Designing an antibody Fv against Mobilization protein

Target, Mobilization protein: MAKLSIEARIAQLEARKQALKARLGKQERAIDTRRKVLLGAMLLDTIERARAGQGRPEDRDVAVMLEGWVTRELPGFLKRTIDRTLFADFITSEEGSHTETEQ

Starting Fv, numbered sequentially along each chain: VH: QVQLQESGPGLVKPSETLSLTCAVSGHSITSRSYWGWIRQPPGRGLEWIGSIQPSGSTNTNPSLKSRATISVDTSKNQFSLKLNSVTAADTAVYYCARRFVLGGAVEYWGQGTLVTVSS VL: DIQLTQSPSFLSASVGDRVTIICRASQGILYALAWYQQKPGKAPKLLIYAASILYSGVPSRFSGSGSGTEFTLTISSLQPEDFATYYCQQNYSPPLTFGQGTKVEIK

Co-folded model of the target and the binder:
């Protein structure tokens, strides 16, 4: 078995280093995404419990304030049309297509 | 362009079950959306009957909870109301409705169907 | 249950008038209030939600304000198509409840 040159071995180590860095970056992005999902789930669960008449009384006021804030801010936060479409049943974002009673 | 259309018998005998179906078009019934029923006796105000969130729970007016059942059939894109043991006091125009997931308001109303309870 | 009381129950006005309708809640509901317009033989239509947010497609002459226990719907310049019955509705706590309505008629 022929030994690799020092230059070839350095190149192999550098390639392994870059692959490990890519894996670490992917892991960090996955963690960040999961954190965002959990925060979103907590927000929606809080609102849904209050709407069902569940939870502590002080939690209801918090839920109403959160719901109001999201309702006011979400349209401006959603820049892309695909994102606004995702939330079509959450907020009023579609123009001209809303039902008016037609004759 | 979501449209809601009520269907069901316009006349129901006392003590029987009032049964209504709402057909939804222009949008599918999603797991977090709220679908509900509101009624209005002739010449009177509006009364919330209840709503269903497919992924969550059904919430009904406590005064009607023992008699009212709301269900959803996502394969038919429909939801339904059953009201047991009806009396003349249940005579009303029945509206099906979709509430915003946020803000809680009723965004879409069906055109309404009059149900008369009479012997 | 949270009671909503509208005032006035009846209002006579002319085209061009500024109209104000008040909704009072039996307890604090923050801003969890909506306003609807209903014409005879028709379903209600959403005007305002979250006390002050104008629903898409609703003319800007409609506005809502208030929080806590007192809310107002204002029509800045009444138009012929605005003669209708107006309802407030709370979504702070189940059961959802409506005001008794305010009928706006032509003078």
């Amino acid at each position: 078995m022929a030994k690799l040159s020092i230059e070839a071995r350095i190149a192999q180590l550098e390639a392994r280093k870059q692959a490990l860095k890519a894996r670490l970056g992917k892991q960090e992005r996955a963690i960040d995404t999961r954190r965002k999902v959990l925060l979103g789930a907590m927000l929606l669960d809080t609102i849904e419990r209050a709407r069902a008449g569940q939870g502590r009384p002080e939690d209801r006021d918090v839920a109403v304030m959160l719901e109001g804030w999201v309702t006011r801010e979400l349209p401006g936060f959603l820049k892309r049309t695909i994102d606004r479409t995702l939330f079509a049943d959450f907020i009023t974002s579609e123009e001209g297509s809303h039902t008016e009673t037609e004759q | 362009q979501v449209q809601l259309q009520e269907s069901g018998p316009g006349l129901v005998k006392p003590s029987e079950t009032l049964s209504l179906t709402c057909a939804v078009s222009g949008h599918s019934i999603t797991s977090r959306s709220y679908w509900g029923w509101i009624r209005q006796p002739p010449g009177r105000g509006l009364e919330w009957i209840g709503s269903i969130q497919p992924s969550g729970s059904t919430n009904t007016n406590p005064s009607l909870k023992s008699r009212a059942t709301i269900s959803v059939d996502t394969s038919k894109n429909q939801f339904s109301l059953k009201l047991n043991s009806v009396t003349a006091a249940d005579t009303a125009v029945y509206y099906c409705a979709r509430r915003f997931v946020l803000g809680g308001a009723v965004e879409y109303w069906g055109q309404g169907t009059l149900v008369t309870v009479s012997s | 249950d949270i009671q909503l009381t509208q005032s006035p129950s009846f209002l006579s006005a002319s085209v061009g008038d500024r109209v104000t309708i008040i909704c009072r809640a039996s307890q604090g509901i923050l801003y969890a209030l909506a306003w609807y317009q209903q014409k005879p033989g028709k379903a209600p239509k959403l005007l305002i939600y979250a006390a002050s947010i104008l629903y898409s497609g609703v003319p800007s002459r409609f506005s809502g304000s208030g929080s806590g226990t007192e809310f107002t719907l204002t029509i800045s310049s009444l138009q012929p198509e605005d003669f209708a019955t107006y309802y407030c509705q709370q979504n702070y706590s189940p059961p959802l409840t409506f005001g008794q309505g305010t009928k706006v008629e032509i003078k």

All structures and binding effects here are computed predictions, not measurements.

1. Q: VH G103 hydrogen-bonds through its backbone to target E67, while VH Y108 has no lasting contact. Is VH G103->S + VH Y108->S likely to strengthen binding? A: No, it is predicted to be neutral, and the baseline stays. VH S103 only grazes target R51 and E67. New contacts from VH P54 and S55 to target E48 may offset those lost by CDR-H3.

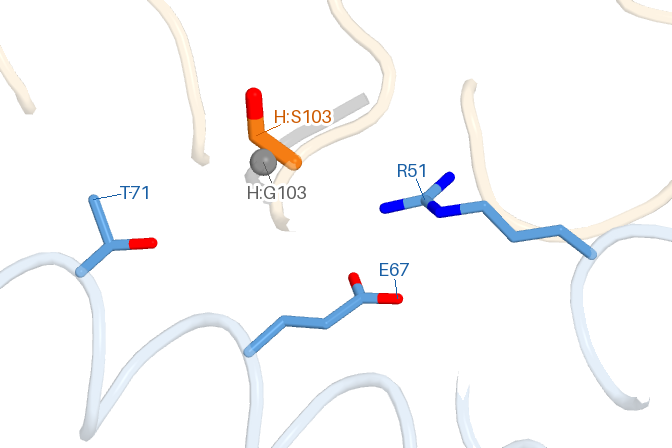
VH G103->S, with the old residue in gray, the new in orange, and target R51, E67 and T71 in blue. Each close-up shows one of several predicted models, with close polar atoms joined by dashes; a bond that most other predictions lack is treated as absent in the text.

2. Q: VH F100 rests on target I91 and T92 and makes a backbone hydrogen bond to R51; VH A105 has no steady partner. Does VH F100->R + VH A105->G weaken or strengthen the association? A: It is predicted to strengthen it, and becomes the baseline. VH R100 only brushes target R51, F90 and T92, and VH G105 stays unengaged, so these contacts leave the gain unexplained.

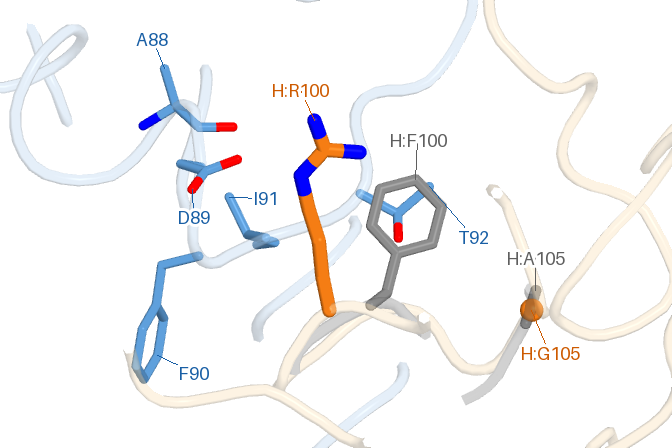
VH F100->R + VH A105->G beside target A88 through T92.

3. Q: VH G103 bonds to target E67, and VL Y31 now lightly touches target V64. Is VH G103->V + VL Y31->I better, worse or a tie? A: Far worse, by prediction. No reliable binding arrangement emerges, so neither mutation can be singled out.

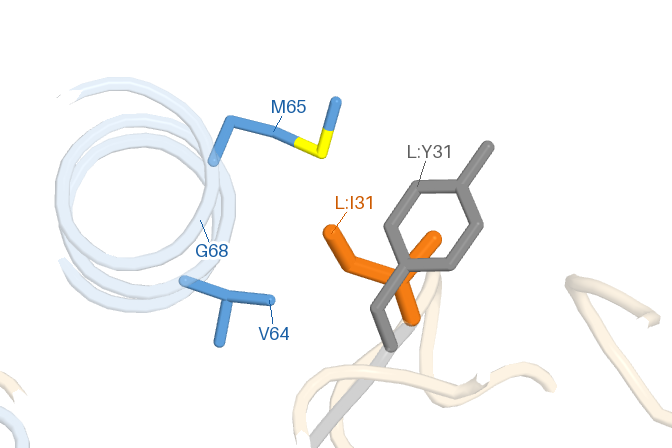
VL Y31->I with target V64, M65 and G68.

4. Q: VH G103 bonds to target E67, and VH E107 lies against target T92. Is VH G103->V + VH E107->D an upgrade over the baseline? A: No, it is a predicted downgrade. The valine merely skims target F90, the shorter aspartate loses T92, and VH V101 loses contacts with target R51 and F90. A branched side chain may distort a loop shape that glycine allows.

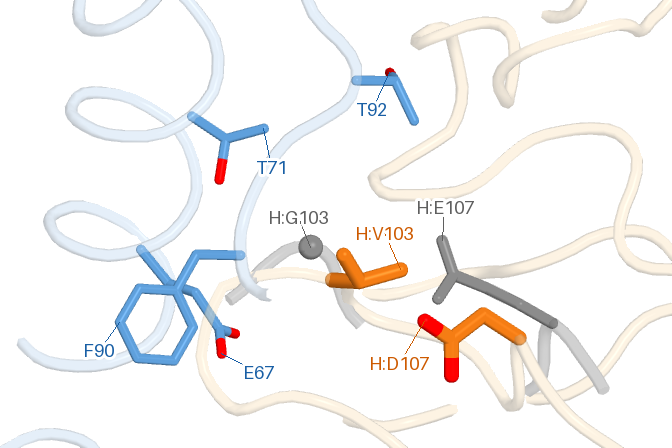
VH G103->V + VH E107->D near target E67, T71, F90 and T92.

5. Q: VH Y34 leans on target R51, and VH S55 hydrogen-bonds to target E48 by backbone and side chain. Is VH Y34->H + VH S55->G likely to strengthen binding? A: No, the computed effect is neutral. The glycine lets go of target E48 while the histidine bonds to it, plausibly an even trade.

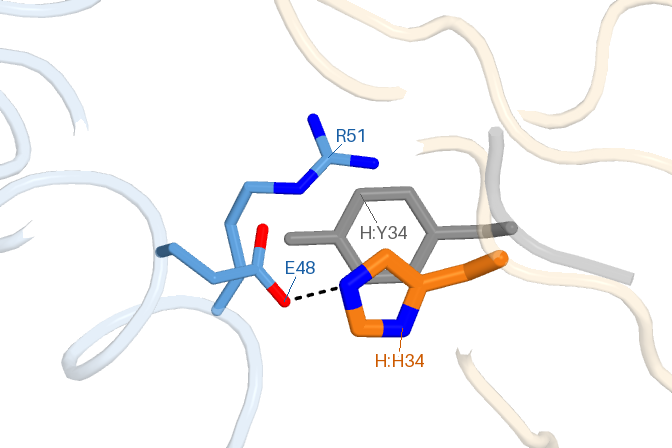
VH Y34->H with target E48 and R51.

6. Q: VH Q53 sits against target E48, and VL N91 has no lasting contact. Does VH Q53->Y + VL N91->G weaken or strengthen the association? A: It strengthens the modelled association, and both mutations are kept. The tyrosine spans target E48, R51 and A52, while the glycine grazes R51. The broad ring probably covers this helix better, though its effect is not isolated.

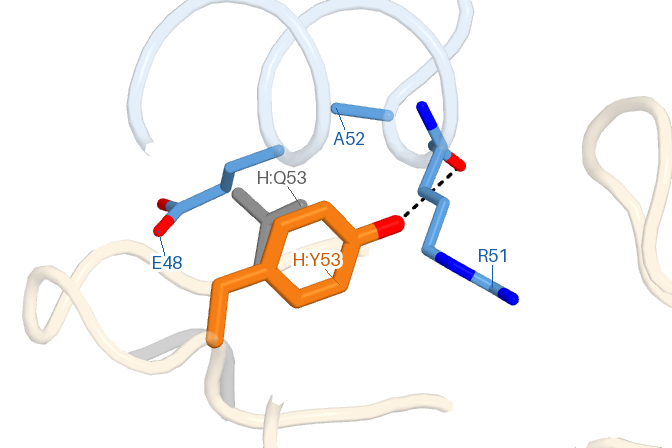
VH Q53->Y beside target E48, R51 and A52.

7. Q: VH E107 now just brushes target T92, and VL I53 rests on target E94. Is VH E107->D + VL I53->R better, worse or a tie? A: Worse, as computed. The aspartate loses contact, the arginine lies against target R72, and VH G103 loses a backbone bond to target T71. VH E107->D also appears in variant 4, so the shorter acid may be responsible.

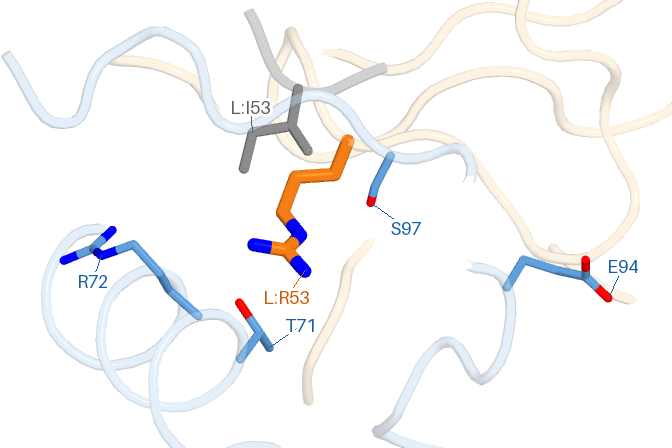
VL I53->R with target T71, R72 and E94.

8. Q: VH R98 holds target D89 by a salt bridge and a hydrogen bond to its backbone, and VL I53 touches target E94. Is VH R98->A + VL I53->E an upgrade? A: No, it is a large predicted downgrade. The alanine gives up target D89, VH H27 loses its bond there too, and the glutamate sits near target E94. Removing a charge pair and bringing two acids together probably both hurt.

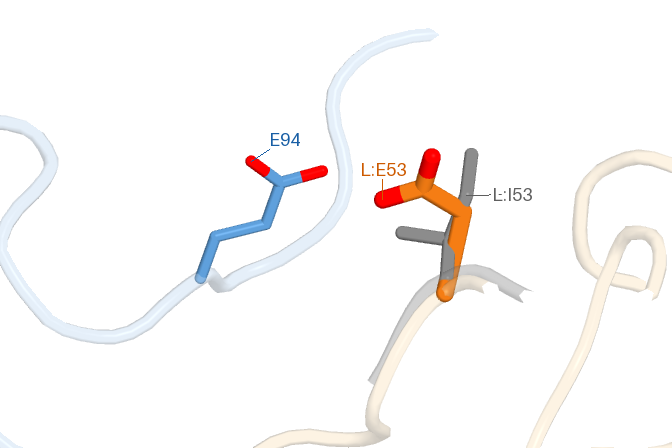
VL I53->E beside target E94.

9. Q: VH S55 hydrogen-bonds to target E48, and VL G91 skims target R51. Is VH S55->D + VL G91->D likely to strengthen binding? A: No, little change is expected. VH D55 leaves target E48, and VL D91 still only skims target R51. A salt bridge gained between VH R32 and target E48 may compensate.

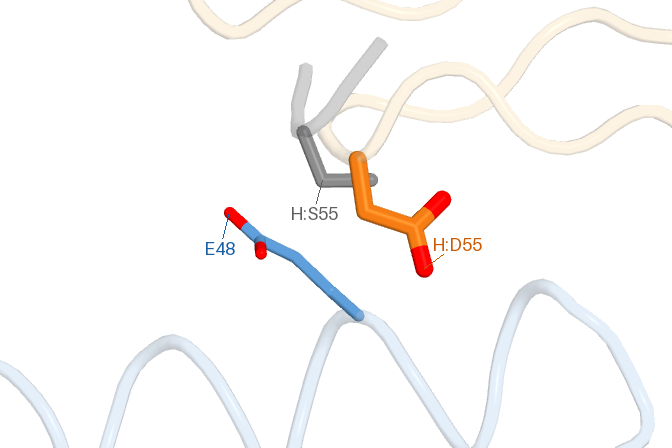
VH S55->D with target E48.

10. Q: VL L30 and Y92 both lie on target D61 and V64, and the tyrosine also touches target R60 and hydrogen-bonds to D61. Does VL L30->R + VL Y92->W weaken or strengthen the association? A: It is predicted to weaken it greatly. The Fv cannot be placed with confidence. Tryptophan is bulkier and lacks tyrosine's hydroxyl, and arginine may suit target V64 poorly, but both explanations are conjecture.

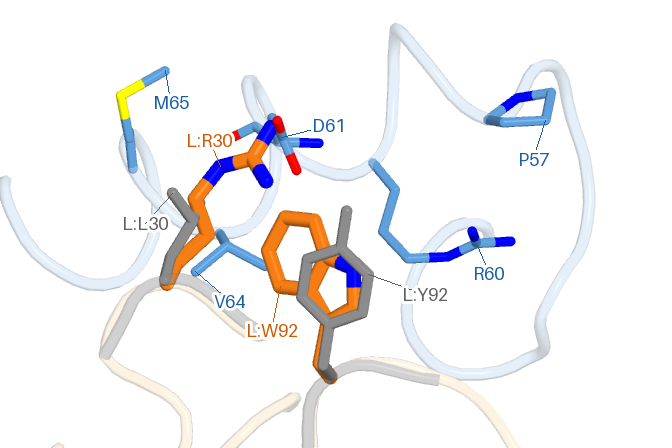
VL L30->R + VL Y92->W, laid onto the baseline pose, with target R60, D61 and V64.

11. Q: The VH G103 backbone bonds to target E67 and T71, and VL P94 nestles against target R51, A52 and G53. Is VH G103->Y + VL P94->D better, worse or a tie? A: Far worse in the prediction. The Fv shifts, the tyrosine rests on target E67 without either bond, and the aspartate has no steady partner. Crowding in CDR-H3 and lost proline packing could each contribute.

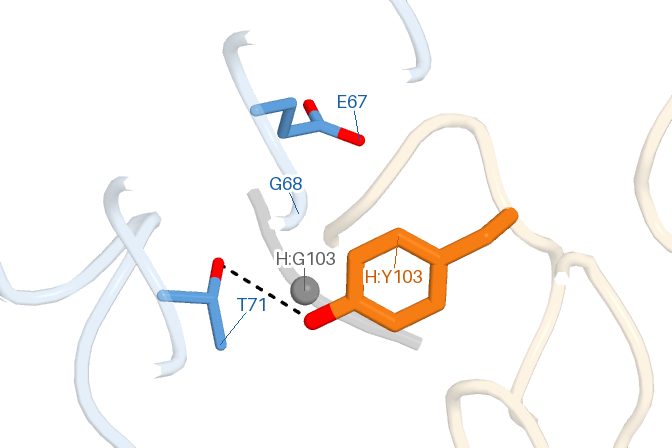
VH G103->Y with target E67, G68 and T71, the baseline laid onto the new pose.

12. Q: VH R100 now forms a salt bridge with target D89, bonds to the A88 backbone and touches F90 and I91. VH V101 rests on target F90 and pairs with its backbone. Is VH R100->F + VH V101->N an upgrade? A: No, it is a steep computed downgrade. In a shifted pose, the phenylalanine meets target T92 and the asparagine meets E67. Losing both charge and backbone pairing probably loosens the hold on this target loop.

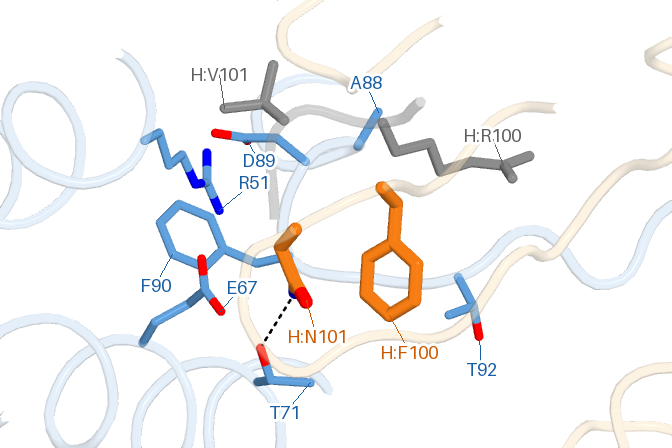
VH R100->F + VH V101->N near target E67, D89, F90 and T92.

13. Q: VH Y34 leans on target R51, and VL Y92 covers target R60, D61 and V64, hydrogen-bonding to D61. Is VH Y34->R + VL Y92->W likely to strengthen binding? A: No, much weaker binding is predicted. No dependable pose appears, as in variant 10, which casts suspicion on the shared tryptophan. The arginine might also repel target R51.

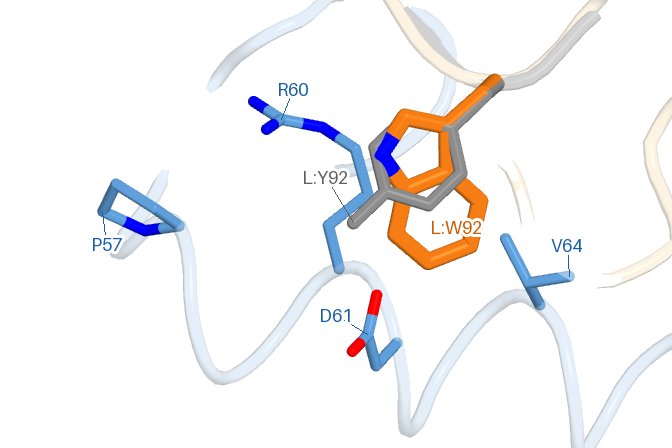
VL Y92->W, laid onto the baseline pose, with target P57, R60, D61 and V64.

14. Q: VH S55 bonds to target E48 by backbone and side chain, and VL I53 rests on target E94. Does VH S55->A + VL I53->R weaken or strengthen the association? A: It is predicted to strengthen it, giving a new baseline. The alanine retains the backbone bond. The arginine forms a salt bridge with target E94 despite nearby R72, while VL Y49 reaches target E94 and VL L54 pairs backbones with target E95. That bridge, absent in variant 7, may explain the difference, although the accompanying mutation differs too.

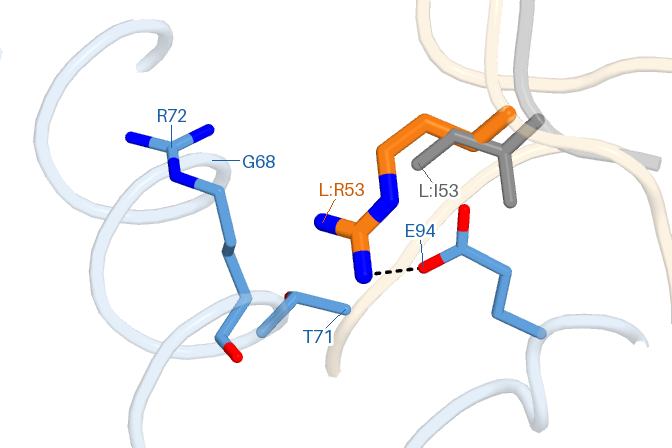
VL I53->R with target G68, T71, R72 and E94.

15. Q: VH G56 has no lasting contact, and the VH G103 backbone bonds to target E67 and T71. Is VH G56->E + VH G103->V better, worse or a tie? A: Far worse, as modelled. The pose moves, the glutamate finds no partner, and the valine trades both bonds for contact with target V64 and G68. Valine has now fared badly alongside three different mutations, suggesting that it is the liability.

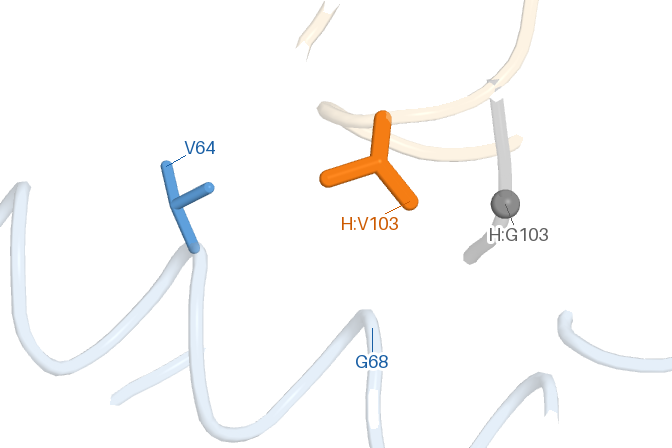
VH G103->V with target V64 and G68, the baseline laid onto the new pose.

16. Q: VH S57 grazes target E48, and VH R100 engages target A88 through I91, including the D89 salt bridge. Is VH S57->I + VH R100->Q an upgrade? A: No, it is a large predicted downgrade. The Fv repositions, with the isoleucine on target A52. The glutamine bonds to the target D89 backbone but cannot form a salt bridge, so, as in variant 12, the lost charge probably matters.

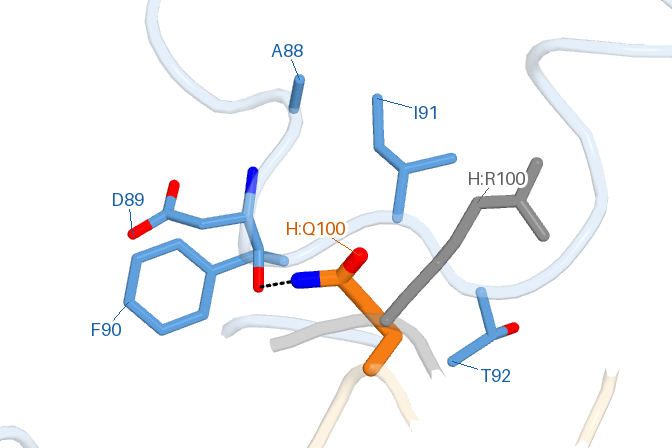
VH R100->Q with target A88 through T92, the baseline laid onto the new pose.

17. Q: VH S33 has no steady partner, and VH N59 hydrogen-bonds to the target A52 backbone. Is VH S33->F + VH N59->F likely to strengthen binding? A: No, it is expected to weaken it sharply. VH F33 meets target A88 and D89, and VH F59 meets target A52 and G53, but the pose changes and VH H27 loses target D89. The rings may displace polar contacts worth more than the added packing.

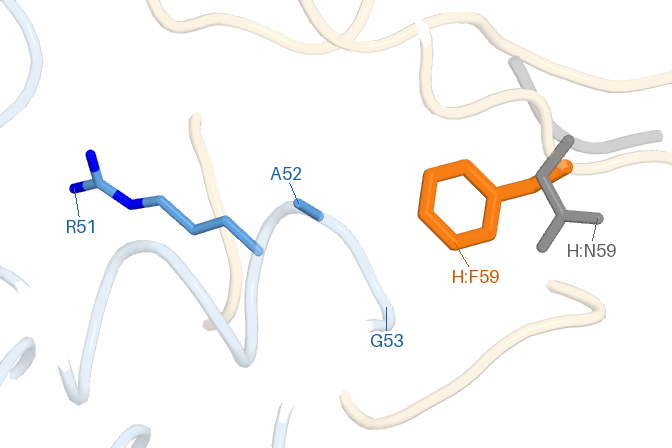
VH N59->F with target R51, A52 and G53, the baseline laid onto the new pose.

The best design is variant 14, carrying VH Q53->Y + VH S55->A + VH F100->R + VH A105->G + VL I53->R + VL N91->G. It is predicted to bind far better than the start, with moderate confidence in its modelled interface.

Final sequence: VH: QVQLQESGPGLVKPSETLSLTCAVSGHSITSRSYWGWIRQPPGRGLEWIGSIYPAGSTNTNPSLKSRATISVDTSKNQFSLKLNSVTAADTAVYYCARRRVLGGGVEYWGQGTLVTVSS VL: DIQLTQSPSFLSASVGDRVTIICRASQGILYALAWYQQKPGKAPKLLIYAASRLYSGVPSRFSGSGSGTEFTLTISSLQPEDFATYYCQQGYSPPLTFGQGTKVEIK

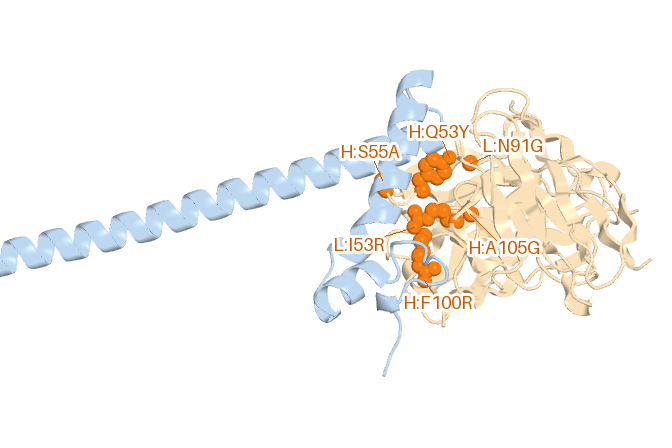
The final complex, with the target pale blue, the binder pale orange and side chains that differ from the start as orange spheres.

The predictions favor positive side chains facing the target's acidic loop: arginines at VH 98 and 100 for target D89, and at VL 53 when it can pair with target E94. Backbone pairing by VH V101, VH L102 and VL L54 extends that hold. On the helices, they favor tyrosine at VH 53 over target E48, R51 and A52, and VL L30 and Y92 against target D61 and V64. VH 103 is best kept tiny, with glycine bonding to target E67 and T71 and serine tolerated, while VH 55 accepts several small residues.

They disfavor valine or tyrosine at VH 103, tryptophan at VL 92, aspartate at VH 107, an acid facing target E94, phenylalanines at VH 33 and 59 together, and losing either arginine at target D89. Because the mutations come in pairs, each single-position preference remains an inference.